# Mutating an antibody Fv against a DUF371 domain-containing protein

The target is a DUF371 domain-containing protein: MVIISKEYLEARGHPMIRALHTTTFEITKDSDIGPRGDCIIGVKLDRGVGELDEKFKNILRKDFSIVLIALYTEDNIGDIVIATGSSKLLLSDNRRIVVRKSSFIGPETLAIRANKAARDINREFIKRIQDTSIKIYIELYAIDLEDSINPRLNMLLKLM

The starting Fv, with heavy (H:) and light (L:) chains each numbered sequentially: VH: QVQLVESGGGVVQPGRSLRLSCAASGFTSDLDDDHWVRQAPGKGLEWVAVIFQILDLIRYADSVRGRFTISRDNSKNTLFLQVTSLRAEDTAVYYCAKEVMRGGELYQYWGQGTPVTVSS VL: DIQMTQSPSTLSASVGDRVTITCRASQSIYKELAWYQQKPGKAPKLLIYKASSLASGVPSRFSGSGSGTEFTLTISSLQPDDFATYYCQQQDYSYTFGQGTKVDIK

All structures and effects on binding here are computed predictions, not measurements.

## Serine in place of L:Asp92

With serine in place of L:Asp92 in CDR-L3, predicted affinity increases. Serine keeps the backbone hydrogen bond to target Lys55 and trades the salt bridge for a hydrogen bond. L:Glu32 now pairs with that lysine and escapes repulsion from target Asp53, so the gain may come from relieving a crowd of acids. This mutant becomes the parent, the base for further mutations.

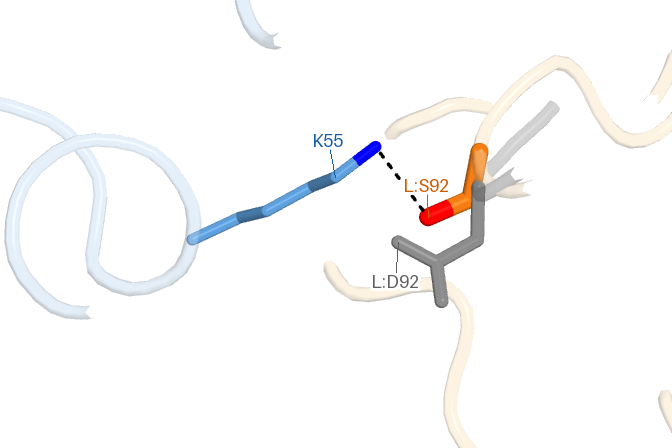
Serine (orange) in place of L:Asp92 (gray), with target Lys55 (blue). Throughout, dashed lines are the polar contacts of just the one model drawn; the text goes by what most predictions agree on, which may be fewer bonds.

## Aspartate in place of H:Leu55

The mutant with aspartate in place of H:Leu55 in CDR-H2 is predicted to bind far less strongly than the parent. The leucine only grazes target Leu156, yet the mutant has no reliable binding mode. A charge is probably costly beside that hydrophobic surface.

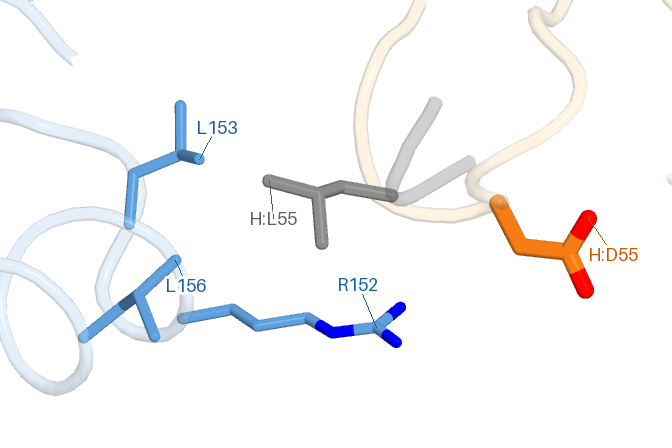
Aspartate in place of H:Leu55, overlaid on the parent's pose, with target Arg152, Leu153 and Leu156.

## Tyrosines at H:55 and H:57, asparagine at L:30

With tyrosines in place of H:Leu55 and H:Leu57 and asparagine in place of L:Tyr30, the modelled grip loosens sharply. In the parent, H:Leu57 rests against target Ile4 and Leu153, and L:Tyr30 in CDR-L1 covers target Glu54 and Lys55. Both patches may suffer, but the mutant cannot be placed reliably enough to tell.

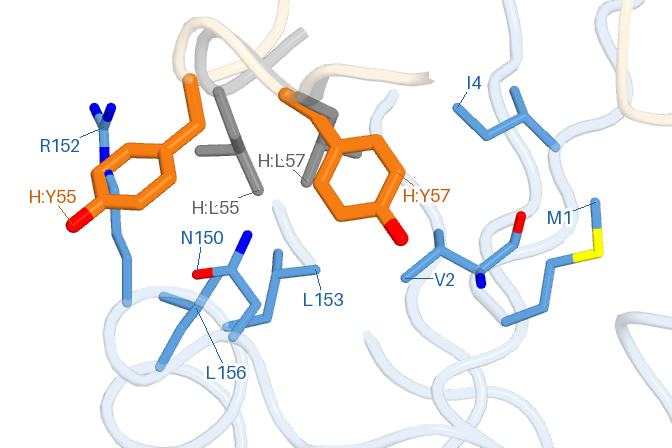
Tyrosines in place of H:Leu55 and H:Leu57, overlaid on the parent's pose, with target Ile4, Leu153 and Leu156.

## Leucine in place of H:Arg59

With leucine in place of H:Arg59 in CDR-H2, computed affinity holds. Packing against target Met1 and a hydrogen bond to the target's Val2 backbone give way to a faint touch on that valine. H:Leu55 meanwhile reaches target Leu68, perhaps compensating. The parent keeps arginine.

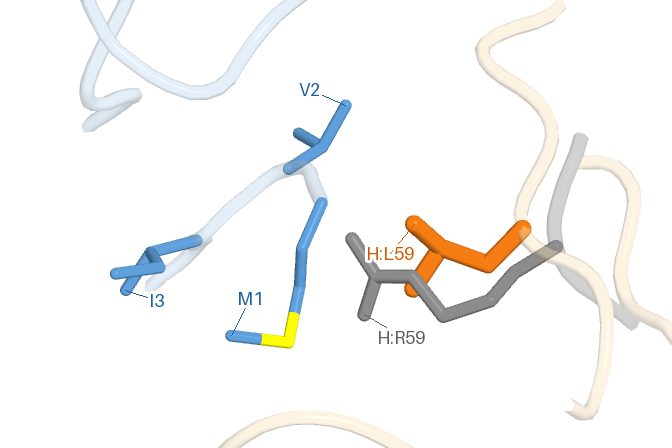
Leucine in place of H:Arg59, with target Met1, Val2 and Ile3.

## Phenylalanines at H:30 and H:31, tryptophan at H:52

Given phenylalanines in place of H:Asp30 and H:Leu31 and tryptophan in place of H:Phe52, the Fv is expected to bind more strongly than the parent. Neither CDR-H1 position had a lasting contact. Now H:Phe30 meets target Ile80, and H:Phe31 meets target Ala70 and Tyr141, while H:Trp52 inherits the contact with target Ile4. Burying more hydrophobic strand surface likely helps, though no mutation is isolated. All three carry forward.

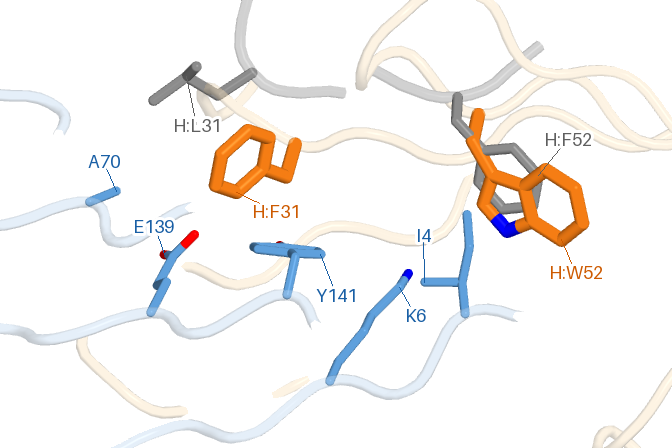
Phenylalanine in place of H:Leu31 and tryptophan in place of H:Phe52, with target Ile4, Ala70 and Tyr141.

## Leucine at H:31, threonine at H:54, lysine at H:104

With leucine in place of H:Phe31, threonine in place of H:Ile54 and lysine in place of H:Gly104, the predicted grip loosens. H:Leu31 contacts target Glu139 instead of Tyr141, and H:Thr54 only brushes target Leu68 and Tyr141, where isoleucine sat snugly. The CDR-H3 lysine lies against target Glu10 and forms a salt bridge with target Asp46, apparently too little to repay the lost hydrophobic packing.

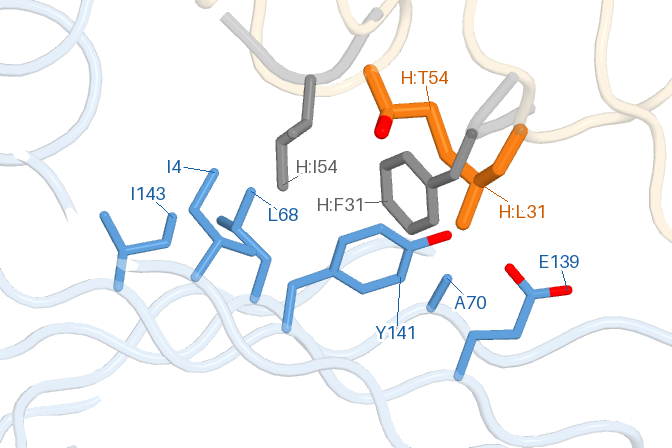
Leucine in place of H:Phe31 and threonine in place of H:Ile54, with target Leu68, Ala70 and Tyr141.

## Valine in place of L:Ile29

With valine in place of L:Ile29 in CDR-L1, predicted affinity is about unchanged. Neither residue steadily touches the target. Neighbouring L:Tyr30 loses its hydrogen bond to target Asn58, suggesting that bond contributes little. Isoleucine stays.

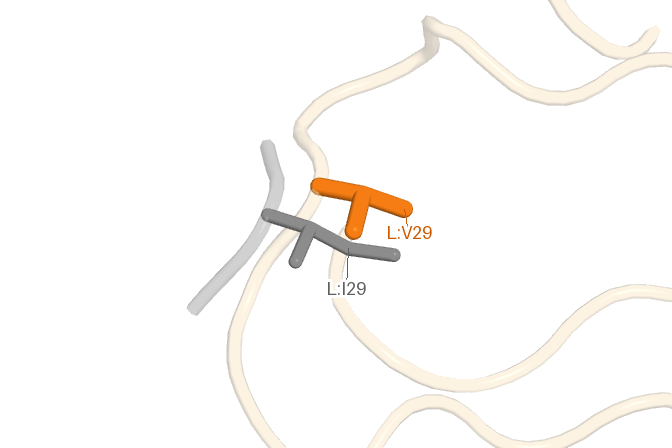
Valine in place of L:Ile29.

## Methionine at H:30, glutamate at L:30, arginine at L:50

The mutant with methionine in place of H:Phe30, glutamate in place of L:Tyr30 and arginine in place of L:Lys50 is computed to bind far less strongly than the parent. The original residues engage target Ile80, the Glu54–Asn58 stretch and Asp53, respectively. No trustworthy complex emerges, so repulsion between the new glutamate and target Asp53 and Glu54 is only a guess.

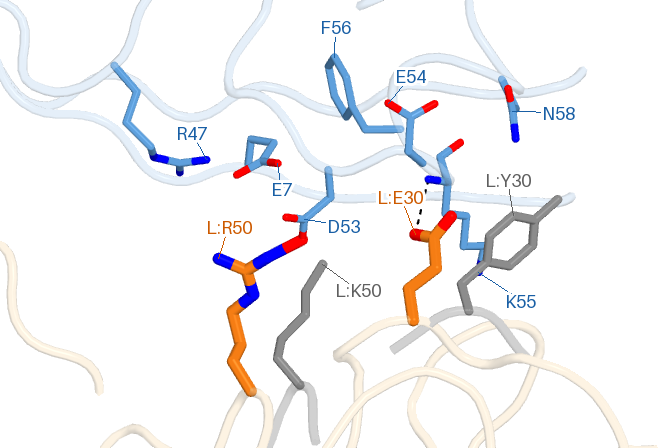
Glutamate in place of L:Tyr30 and arginine in place of L:Lys50, with target Asp53, Glu54 and Lys55.

## Arginine at H:103, aspartate at L:32

With arginine in place of H:Gly103 and aspartate in place of L:Glu32, the modelled grip tightens. The CDR-H3 glycine hardly reached target Tyr137. Arginine lies along target Tyr137 and Glu74, hydrogen-bonds to the latter's backbone, and bonds through its own backbone to target Tyr72. L:Asp32 keeps the salt bridge to target Lys55. Arginine's reach seems the likelier cause, but it is not tested alone. Both join the parent.

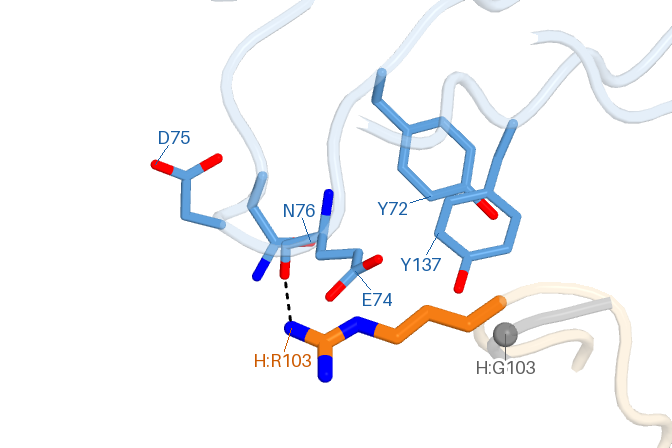
Arginine in place of H:Gly103, with target Tyr72, Glu74 and Tyr137.

## Glutamate at H:34, valine at L:29, serine at L:31

With glutamate in place of H:Asp34, valine in place of L:Ile29 and serine in place of L:Lys31, expected affinity holds. None of these positions has a stable target contact before or after. H:Phe30 picks up target Tyr72 and H:Met101 picks up target Glu139, without evident benefit. The parent is unchanged.

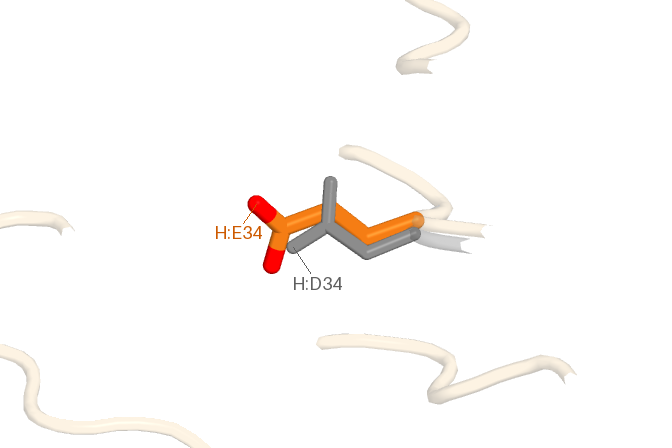
Glutamate in place of H:Asp34.

## Glutamates at H:33 and H:34, proline at H:54

Carrying glutamates in place of H:Asp33 and H:Asp34 and proline in place of H:Ile54, the Fv is predicted to bind more strongly than the parent. H:Glu33 preserves the salt bridge to target Lys6, and H:Glu34 makes no regular contact. Proline gives up most of isoleucine's packing against target Leu68, Tyr141 and Ile143, while H:Leu57 gains target Ile143 and H:Met101 gains target Glu139. These contacts don't clearly explain the improvement; proline might stiffen CDR-H2 in a useful shape. All three are kept.

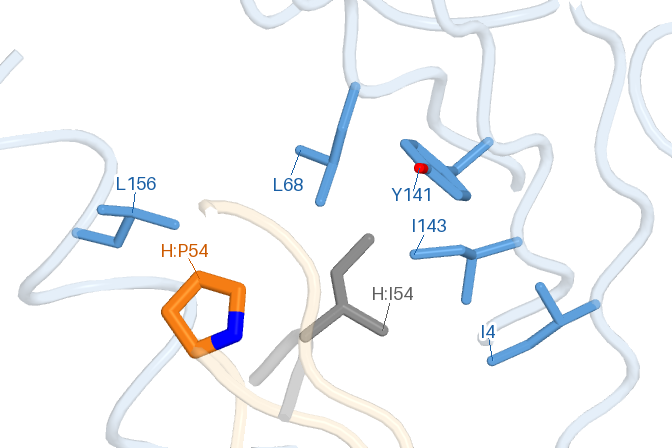
Proline in place of H:Ile54, with target Leu68, Tyr141 and Ile143.

## Valine at H:104, glutamine at L:30

With valine in place of H:Gly104 and glutamine in place of L:Tyr30, the computed grip loosens. Glutamine still touches target Lys55 and bonds to its backbone, but drops tyrosine's contacts with target Glu54 and Asn58. Valine settles against target Glu10, while H:Met101 loses target Glu139. Either the missing ring or a less flexible CDR-H3 could be responsible.

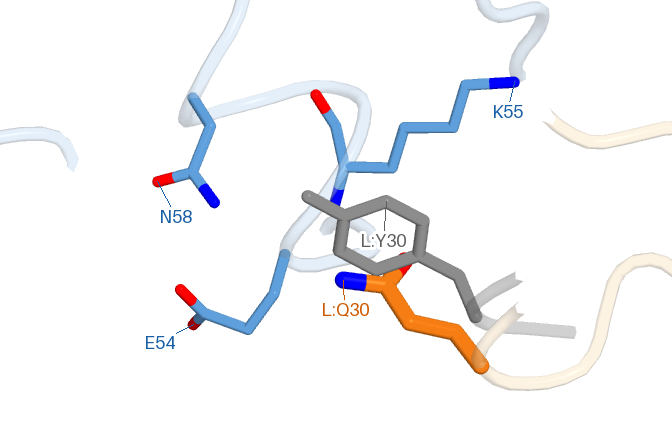
Glutamine in place of L:Tyr30, with target Glu54, Lys55 and Asn58.

## Glutamine at H:55, valine at H:101

As a result of glutamine in place of H:Leu55 and valine in place of H:Met101, predicted affinity falls steeply. Valine retains methionine's partners, target Tyr8 and Glu139. Glutamine leaves target Leu153 and Leu156 for Leu68 and Met155. Together with the aspartate result, this suggests that polarity at H:55 is costly, though valine may contribute.

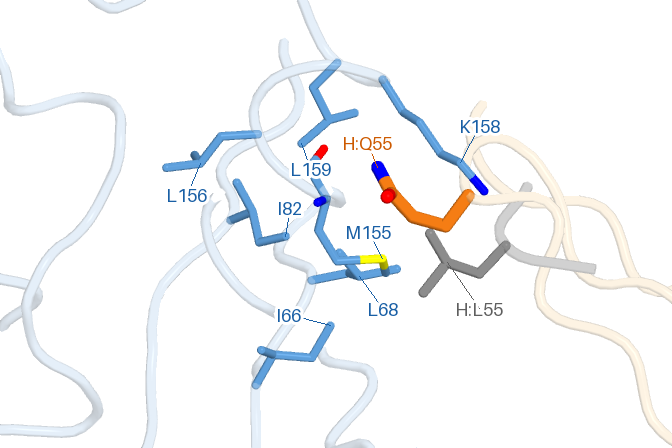
Glutamine in place of H:Leu55, with target Leu68, Met155 and Leu156.

## Tryptophans at H:31 and L:92, tyrosine at H:55

The mutant with tryptophans in place of H:Phe31 and L:Ser92 and tyrosine in place of H:Leu55 is expected to bind less strongly than the parent. H:Trp31 adds target Ile143 to its contacts, and H:Tyr55 exchanges target Leu153 for Leu68. L:Trp92 leans on target Lys55 but lacks serine's side-chain hydrogen bond, and L:Tyr30 loses target Lys55 and Asn58. The extra bulk may displace useful contacts.

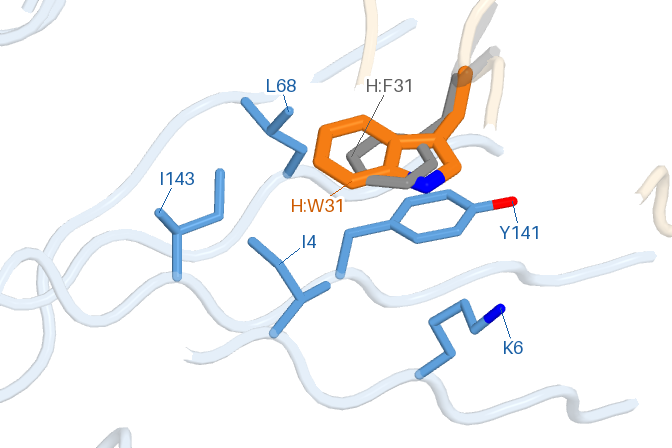
Tryptophan in place of H:Phe31, with target Ile4, Leu68, Tyr141 and Ile143.

## The resulting Fv and what the predictions favor

The best design is the parent that gained H:Glu33, H:Glu34 and H:Pro54. It also carries H:Phe30, H:Phe31, H:Trp52, H:Arg103, L:Asp32 and L:Ser92, and is predicted to bind far more strongly than the starting Fv.

Its sequence: VH: QVQLVESGGGVVQPGRSLRLSCAASGFTSFFDEEHWVRQAPGKGLEWVAVIWQPLDLIRYADSVRGRFTISRDNSKNTLFLQVTSLRAEDTAVYYCAKEVMRRGELYQYWGQGTPVTVSS VL: DIQMTQSPSTLSASVGDRVTITCRASQSIYKDLAWYQQKPGKAPKLLIYKASSLASGVPSRFSGSGSGTEFTLTISSLQPDDFATYYCQQQSYSYTFGQGTKVDIK

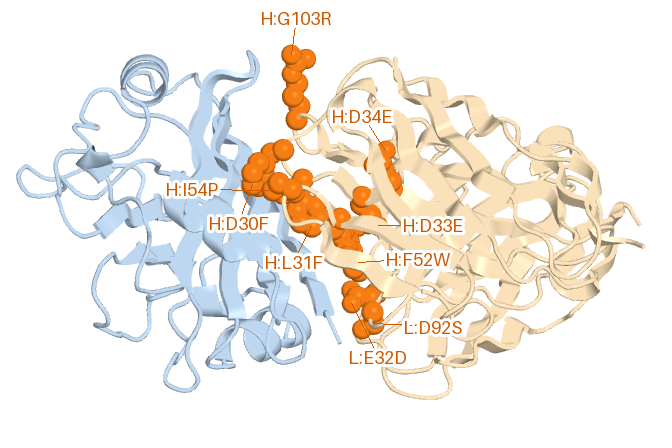
The final complex, with the target pale blue, the Fv pale orange and the mutated side chains as orange spheres.

The predictions favor a hydrophobic heavy-chain surface. Aromatics at H:30, H:31 and H:52 cover target Ile4, Leu68, Ile80 and Tyr141, while leucine at H:55 meets the target helix at Leu153 and Leu156.

Around that surface they favor matched polar partners: H:Glu33 and H:Glu99 for target Lys6, L:Lys50 for target Asp53, and H:Arg103 along target Tyr72, Glu74 and Tyr137. Target Lys55 is best served by an acid at L:32, a small neutral hydrogen-bonding residue at L:92 and tyrosine at L:30.

They argue against a negative charge at H:55 most directly. Every other mutant replacing H:Leu55, L:Tyr30 or H:Gly104 also loses predicted affinity, although always alongside other mutations, so those residues are safest left alone.